The target is a DUF4440 domain-containing protein from Staphylococcaceae.

Target sequence: MIDYEWQHLKPSNRKNKDKVLDILHPNFKEFGKSGKVFYKSDIKNMALNCDDFTINNFEVYELAEHARLCTYELVNNTRGVISNRSSVWQFYDGDWALLFHQGTEKY

Starting antibody Fv, numbered sequentially along each chain: VH: QVQLVQSGGGVVQPGRSLKLSCLASGYDVDLLFLNWVKQRPGRGLEWIGRIVFYINVKHYNQDFKDRFTISRDKSKNTLYLQMNSLRPEDTAVYYCARLHDGRLADWGQGTLVTVSS VL: DIQMTQSPSTLSASVGDRVTITCKASENIDDYLSWYQQKPGKAPKLLIYGASNLETGVPSRFSGSGSGTDFTLTISSLQPDDFATYYCGQQYGILITFGQGTKVEVK

The predicted pose of the binder on its target:
């Protein structure tokens, strides 16, 4: 699962927005660190930042055969912010798709 | 409020070493991205590098990486800059500074290092 | 490395003047640009981050604009406290680089 999580975090994939969009579930929803809500349609219409990240304390919980919860700490080395992250992945249309993502700044 | 208090400067001869200190307080120091910045007399600012305090991950400006080492002591909430093989052009004020959410938001008072024979 | 070029290097002005300082990046840095003020014998002080966001406690006569490669700091009505040296700094990637500085001095 960590390799899937990296697919939406890698700078190279974020520069090529099609790669990020390909891993998003049609019903994708994100609660951003700022408290804003983003849907897949919002991602289609916005530029993604290409910040440098480190993932720590990555854990996977099997919620069901076709559902996983990933929790981790995300170090944003570019901006100097550490946040707690959660991702819900669903097996959809032949592969794992990111259904939900949330970030909360640590303090 | 993050507070950065610096110490450890002075006058040293070329070829010698010096270790600068920056004590951090007023926030969870483990969450801090702490940087060193050099300013030569009458010159601009030059970034040396930074550390992510709790995981000890470091990034350096390549111009400094060969002689300067960033370290920390978690038990003392202190950031260090080890400066080796000092040259006259290392004469500068050295600042520690906190990177938070895309900016150097908090700065120490600066420490003067003078390298002369 | 991303090079930052400020202009002018020195600017003579009177209290009440509108002051404009420019900063040009050698490549696109989106809005990853900060402005700092420094007085003799003091540490730099953050004024503007994200190209246009005013740091808490900074007077509203300061403003920033720009994105991509061209950025501007404006002081709408110069006050006696504003005679200082100003630096732009970019943090688009891991490496931070600064402009050469602009000294604003009494005419």
């Amino acid at each position: 699962m960590i390799d899937y999580e990296w697919q939406h975090l890698k700078p190279s994939n974020r520069k090529n927005k099609d790669k990020v969009l390909d891993i998003l579930h049609p019903n994708f929803k994100e609660f951003g660190k700022s408290g804003k809500v983003f849907y897949k349609s919002d991602i289609k219409n916005m530029a993604l930042n290409c910040d440098d990240f480190t993932i720590n304390n990555f854990e996977v919980y099997e919620l069901a055969e076709h559902a996983r919860l990933c929790t981790y700490e995300l170090v944003n080395n570019t901006r100097g912010v550490i946040s707690n992250r959660s991702s819900v992945w669903q097996f959809y249309d032949g592969d794992w798709a990111l259904l939900f993502h949330q970030g909360t700044e640590k303090y | 409020q993050v507070q950065l208090v610096q110490s450890g400067g002075g006058v040293v001869q070329p070829g010698r070493s010096l270790k600068l200190s920056c004590l951090a307080s007023g926030y969870d120091v483990d969450l801090l991205f702490l940087n060193w910045v050099k300013q030569r007399p009458g010159r601009g600012l030059e970034w040396i590098g930074r550390i992510v305090f709790y995981i000890n991950v470091k990034h350096y400006n390549q111009d400094f990486k060969d002689r300067f080492t960033i370290s920390r002591d978690k038990s003392k909430n202190t950031l260090y800059l080890q400066m080796n093989s000092l040259r006259p052009e290392d004469t500068a004020v050295y600042y520690c500074a906190r990177l938070h959410d895309g900016r150097l938001a908090d700065w120490g008072q600066g420490t003067l290092v003078t390298v002369s024979s | 490395d991303i090079q930052m070029t400020q202009s002018p290097s020195t600017l003579s002005a009177s209290v009440g003047d509108r002051v404009t300082i420019t900063c040009k990046a050698s490549e696109n840095i989106d809005d990853y640009l900060s402005w700092y003020q420094q007085k003799p014998g003091k540490a730099p002080k953050l004024l503007i981050y994200g190209a246009s966001n005013l740091e808490t406690g900074v007077p509203s006569r300061f403003s920033g604009s720009g994105s991509g490669t061209d950025f501007t700091l404006t002081i709408s009505s110069l006050q006696p406290d504003d005679f200082a040296t100003y630096y732009c700094g970019q943090q688009y990637g891991i490496l931070i680089t600064f402009g050469q500085g602009t000294k604003v001095e009494v005419k």

Every structure and binding outcome here is a model's prediction, and none is measured in the laboratory.

## Step 1: heavy-chain 33, 99 and 101

Heavy-chain F33->N, L99->I and D101->N together are predicted to be very harmful. In the starting design, F33 lies against target V75, G80, V81 and I82, and L99 against target R79 and G80. D101 forms a salt bridge with target K33 and a backbone hydrogen bond with target R79.

The variant cannot be placed reliably, so its contacts are unknown. Putting a small polar side chain on a nonpolar patch is a plausible cost, but the three effects cannot be separated. The starting design remains the running best.

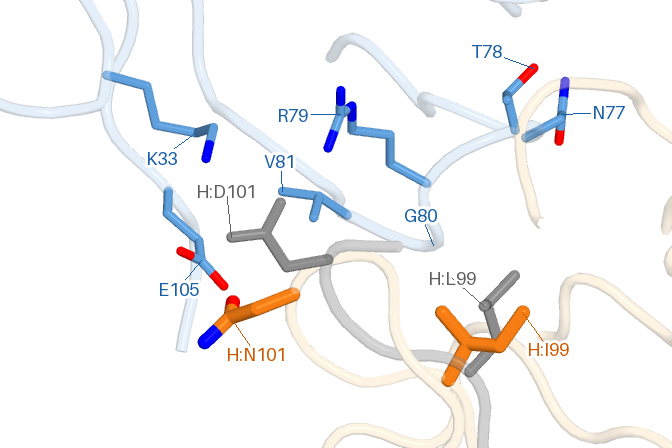
Heavy-chain D101->N and L99->I, laid onto the starting pose near target K33, R79, G80 and V81, with old side chains gray, new ones orange and target residues blue. The close-ups each come from a single predicted structure, whose polar contacts are dashed; some don't hold up in repeat predictions, and the text doesn't count them.

## Step 2: heavy-chain 54

Heavy-chain Y54->R, in CDR-H2, is predicted to be helpful. The tyrosine hydrogen-bonds to target N56 and E73 and rests against target I82. Arginine keeps the I82 contact and makes a salt bridge with E73, although it also brings positive charge near target K106.

Heavy-chain I55 now meets target T54, and new hydrogen bonds reach the target's R79 and G80, while light-chain Y32 loses its bond to target D51. The gain may come from the charge pair, from the fit of a flexible side chain, or from both. This variant becomes the running best.

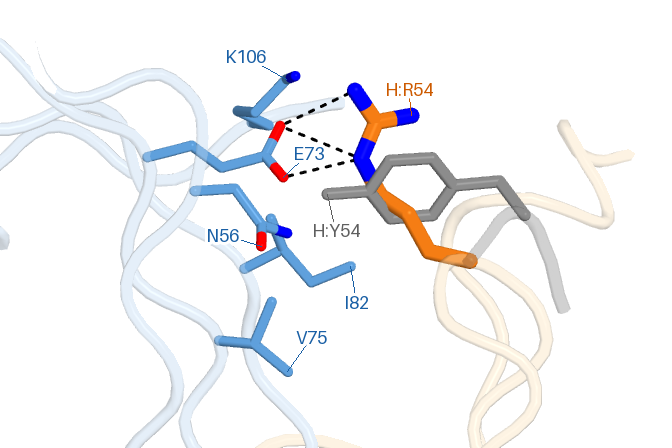
Heavy-chain Y54->R beside target N56, E73, I82 and K106.

## Step 3: heavy-chain 54 and 102, light-chain 92

Combining heavy-chain R54->Y and G102->S with light-chain Y92->G is predicted to be harmful. The restored tyrosine only grazes target N56 and E73, giving up the salt bridge and the contact with target I82. The other two positions keep their hydrogen bonds to target R79, which use the antibody's backbone. Given step 2, the reversal is the likeliest cause, though it is not isolated here. The running best keeps R54.

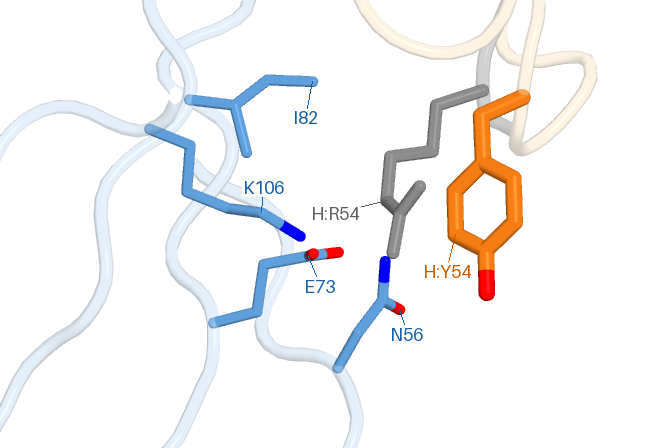
Heavy-chain R54->Y near target N56, E73 and I82.

## Step 4: heavy-chain 101

The prediction for heavy-chain D101->G, in CDR-H3, is that it is harmless, with no real change. Glycine gives up the salt bridge with target K33, the contact with target V81 and a backbone bond to target G80, but retains the backbone bond to target R79.

The aspartate side chain therefore seems dispensable here. An exposed salt bridge often contributes little, because both charges interact well with water when apart. With nothing gained, D101 stays.

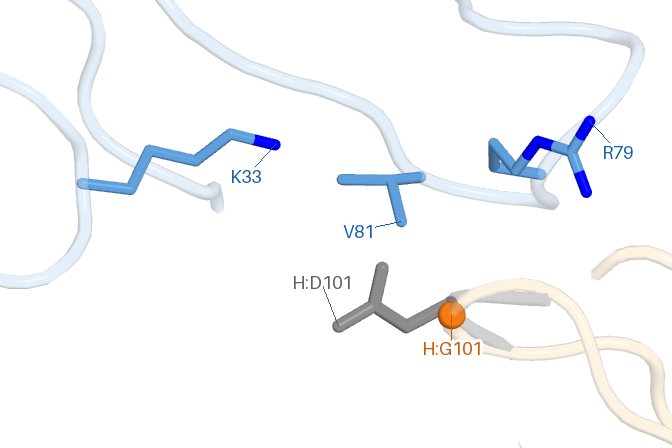
Heavy-chain D101->G with target K33, R79 and V81.

## Step 5: heavy-chain 55 and 102, light-chain 32

Heavy-chain I55->V and G102->H, made with light-chain Y32->A, are predicted to be harmful. The shorter valine loses target T54 and only brushes target N56. Alanine leaves target R79, where the tyrosine ring lay, while H102 keeps its backbone bond and adds contact with that arginine.

Light-chain Q91 and Y92 also lose their bonds to target R79, and heavy-chain H59 leaves target N77. The loss may reflect a looser grip on this target loop, and none of the substitutions is kept.

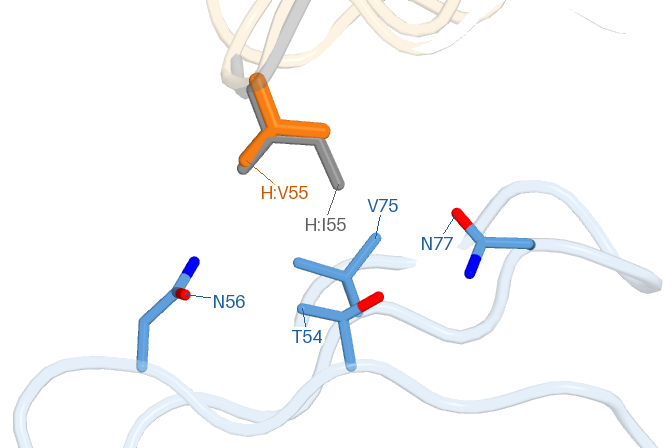
Heavy-chain I55->V near target T54 and N56.

## Step 6: heavy-chain 57 and 100, light-chain 93

As a set, heavy-chain V57->K and H100->Y with light-chain G93->T are predicted to be helpful. V57 has no stable contact, whereas the longer, positive lysine reaches target D52 and forms a salt bridge. Y100 preserves the histidine's hydrogen bond to target E105 and also lies against that residue. Light-chain 93 goes from grazing target T78 to having no lasting contact.

Heavy-chain Y27 now meets target Y107, and heavy-chain D101 gains a salt bridge with target R79, although some other contacts with R79 and G80 disappear. K57 and Y100 offer the clearest explanations, but neither can be credited alone. All three substitutions enter the running best.

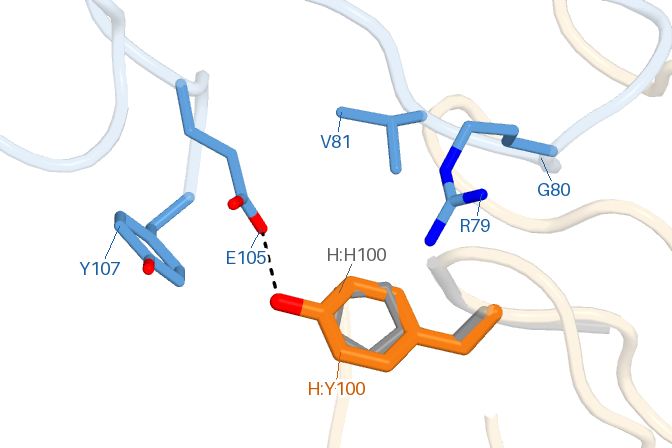
Heavy-chain H100->Y among target R79, G80, V81, E105 and Y107.

## Step 7: heavy-chain 102

Heavy-chain G102->A is predicted to be harmless but brings no gain. Alanine keeps the backbone bond to target R79 and adds a little contact with it, while heavy-chain Y27 loses target Y107. The same backbone bond survives with serine and histidine, suggesting that it depends mainly on the shape of CDR-H3. The running best retains glycine.

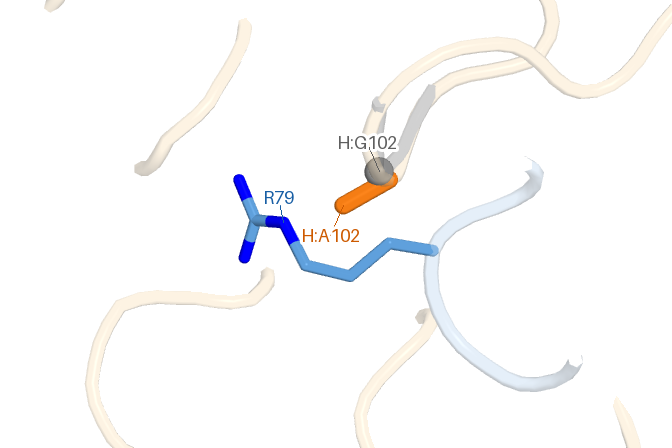
Heavy-chain G102->A next to target R79.

## Step 8: heavy-chain 33, 99 and 101

The trio of heavy-chain F33->H, L99->V and D101->N is predicted to be harmful. Histidine, smaller and more polar than phenylalanine, keeps target G80 but loses V75, V81 and I82. Valine scarcely reaches target R79 and G80. Asparagine drops the salt bridges to target K33 and R79 while keeping the backbone pairing with R79.

Since removing the heavy-chain D101 side chain is tolerated in step 4, poorer packing at 33 and 99 is the more likely cause. New bonds from heavy-chain R50 to the target backbone do not compensate, and the variant is dropped.

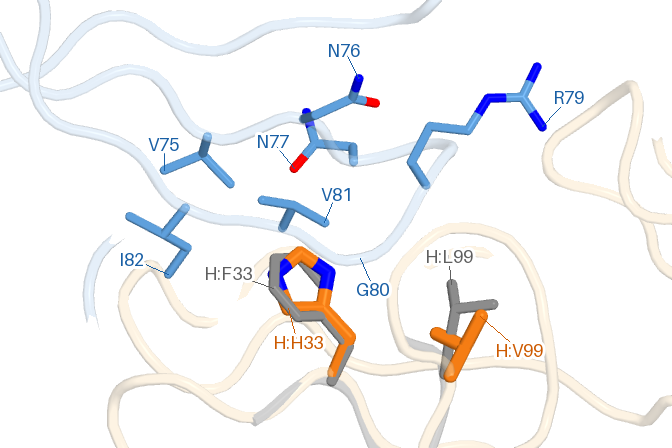
Heavy-chain F33->H and L99->V facing target V75, R79, G80, V81 and I82.

## Step 9: heavy-chain 100, light-chain 92 and 94

A harmful result is predicted for heavy-chain Y100->L with light-chain Y92->F and I94->P. Leucine has no hydrogen-bonding group in its side chain and loses target E105 altogether. Proline gives up the isoleucine's contact with target N77, while light-chain 92 skims target T78 with either ring. The losses at E105 and N77 could each contribute. The running best is unchanged.

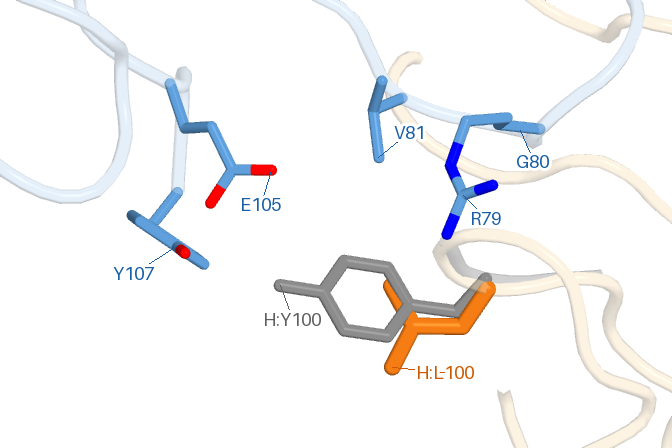
Heavy-chain Y100->L near target R79, G80 and E105.

## Step 10: heavy-chain 33 and 57, light-chain 94

Heavy-chain F33->L and K57->S, joined by light-chain I94->T, are predicted to be harmful. Leucine is nonpolar but covers less than the ring, keeping target G80 and I82 and losing V75 and V81. Serine loses the salt bridge to target D52, and threonine loses target N77. Heavy-chain L31 also comes away from target I82.

Each substitution removes a contact, so the blame cannot be assigned to one. None is carried forward.

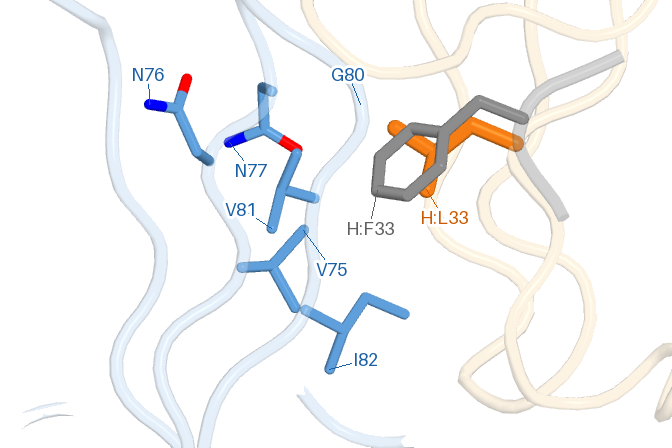
Heavy-chain F33->L over target V75, G80, V81 and I82.

## Step 11: heavy-chain 50

On its own, heavy-chain R50->H is predicted to be harmless, leaving the design about level. Arginine hydrogen-bonds to the backbone of target N77 in the starting design, but in the running best it only grazes that residue, as does histidine. There seems to be little to lose at this CDR-H2 position, and R50 stays.

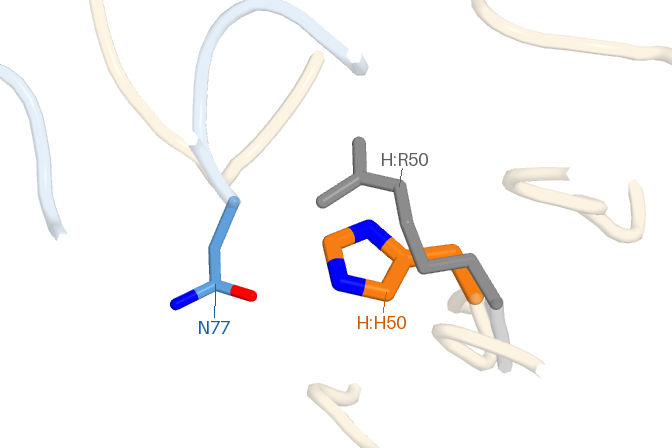
Heavy-chain R50->H beside target N77.

## Step 12: heavy-chain 27, 54 and 101

Together, heavy-chain Y27->M, R54->W and D101->E are predicted to be harmful. Methionine loses target Y107. Tryptophan spreads over target N56, E73, V75 and I82 but cannot form the salt bridge, and heavy-chain L31 and I55 lose target I82 and T54, respectively. Glutamate keeps the aspartate's contacts while bringing its negative charge close to target E105.

A bulky ring disturbing its neighbors and repulsion between the acids are both plausible costs. The running best stands.

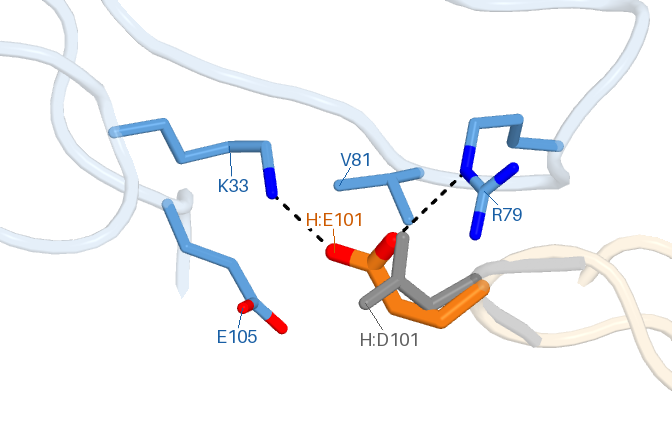
Heavy-chain D101->E with target K33, R79, V81 and E105.

## Step 13: light-chain 94

Light-chain I94->L, in CDR-L3, is predicted to be harmless, with no clear benefit. Leucine keeps target N77 and also touches target D52 and T78, while light-chain Y32 trades its bond to target D51 for contact with target R79. Touching more residues need not improve a design, perhaps because nonpolar contact with these polar groups is worth little. I94 is retained.

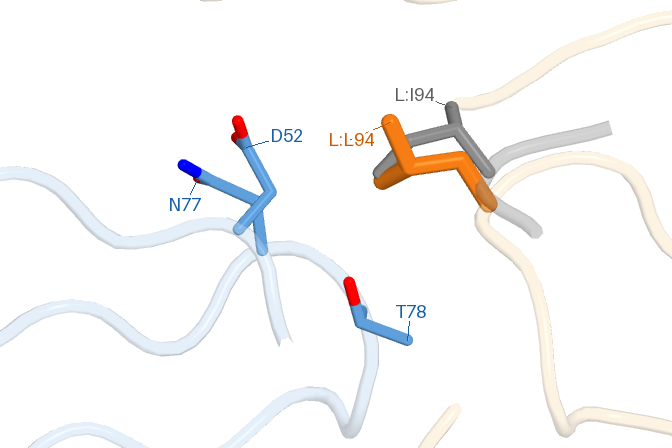
Light-chain I94->L against target D52, N77 and T78.

## Step 14: heavy-chain 31, 54 and 100

Heavy-chain L31->R, R54->Y and Y100->H are predicted to be very harmful in combination. L31, in CDR-H1, lies against target I82, K106 and Y107. Arginine loses Y107 and places a positive charge beside K106. Tyrosine at 54 reduces the salt bridge with target E73 to a hydrogen bond, and H100 makes only glancing contact with target E105.

Two of these substitutions undo parts of earlier improvements, so the size of the loss cannot be pinned on charge repulsion alone. The variant is discarded.

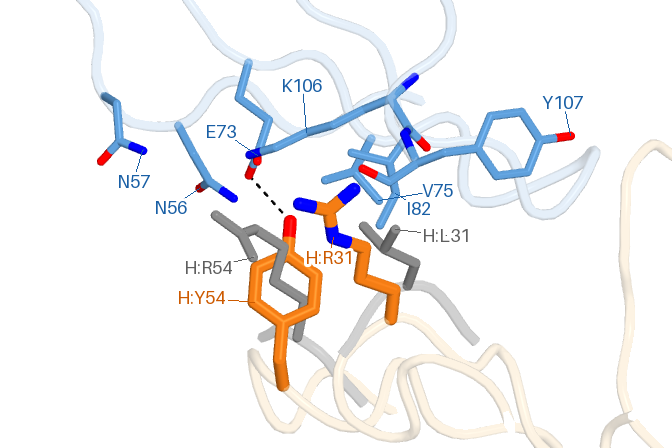
Heavy-chain R54->Y and L31->R near target E73, I82, K106 and Y107.

## Step 15: heavy-chain 50

For heavy-chain R50->K, the predicted effect is neutral. Lysine makes a hydrogen bond to the backbone of target N77, which the arginine only skims. The new bond brings no evident advantage, and together with step 11 this suggests a permissive position. The running best keeps R50.

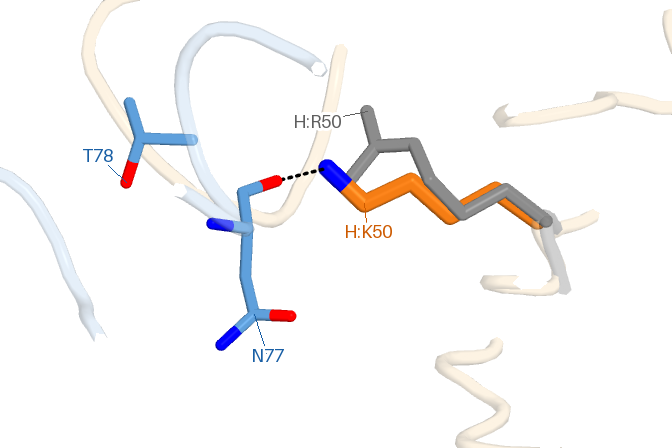
Heavy-chain R50->K near target N77 and T78.

## Step 16: heavy-chain 54

Heavy-chain R54->M is predicted to be harmless, performing about as well as the running best. Methionine still lies against target E73 and I82, but has neither the salt bridge to E73 nor the like-charge encounter with target K106. Heavy-chain K57 gains a bond to target T54, and heavy-chain D101 loses its salt bridge to target K33.

This refines the reading of step 2. Arginine's attraction and repulsion may roughly cancel, and its advantage over tyrosine may lie in the long, flexible shape it shares with methionine. R54 stays.

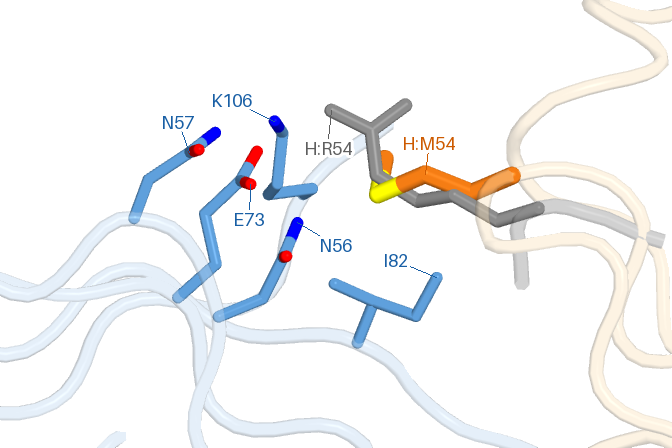
Heavy-chain R54->M with target E73, I82 and K106.

## The final design and what the predictions favor

The best design overall comes from step 6 and carries heavy-chain Y54->R, V57->K and H100->Y with light-chain G93->T. It is predicted to bind far better than the starting design, with moderate confidence in the modelled interface.

Final sequences: VH: QVQLVQSGGGVVQPGRSLKLSCLASGYDVDLLFLNWVKQRPGRGLEWIGRIVFRINKKHYNQDFKDRFTISRDKSKNTLYLQMNSLRPEDTAVYYCARLYDGRLADWGQGTLVTVSS VL: DIQMTQSPSTLSASVGDRVTITCKASENIDDYLSWYQQKPGKAPKLLIYGASNLETGVPSRFSGSGSGTDFTLTISSLQPDDFATYYCGQQYTILITFGQGTKVEVK

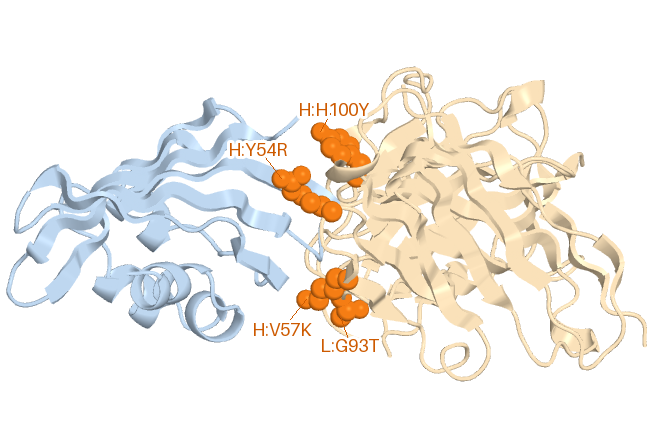
The whole final complex, with the target pale blue, the antibody pale orange and side chains that differ from the start as orange spheres.

The predictions favor broad nonpolar cover of target V75, G80, V81 and I82, supplied by phenylalanine at heavy-chain 33 and flanked by leucines at 31 and 99. They also favor a CDR-H3 backbone that pairs with target R79. Around this core, the best design offers lysine at heavy-chain 57 to target D52 and tyrosine at heavy-chain 100 to target E105. These side-chain preferences are inferred from combined substitutions.

Single substitutions give firmer guidance. Heavy-chain 54 suits a long, flexible side chain against target E73 and I82, with charge apparently optional. Heavy-chain 50 accepts histidine or lysine, 101 accepts glycine, 102 accepts alanine, and light-chain 94 accepts leucine, all without gain.

The predictions argue against tyrosine at heavy-chain 54. More tentatively, they discourage smaller or polar residues at heavy-chain 33, shortening heavy-chain 57 or 99, losing the hydrogen bond to target E105, and adding like charges beside target E105 or K106.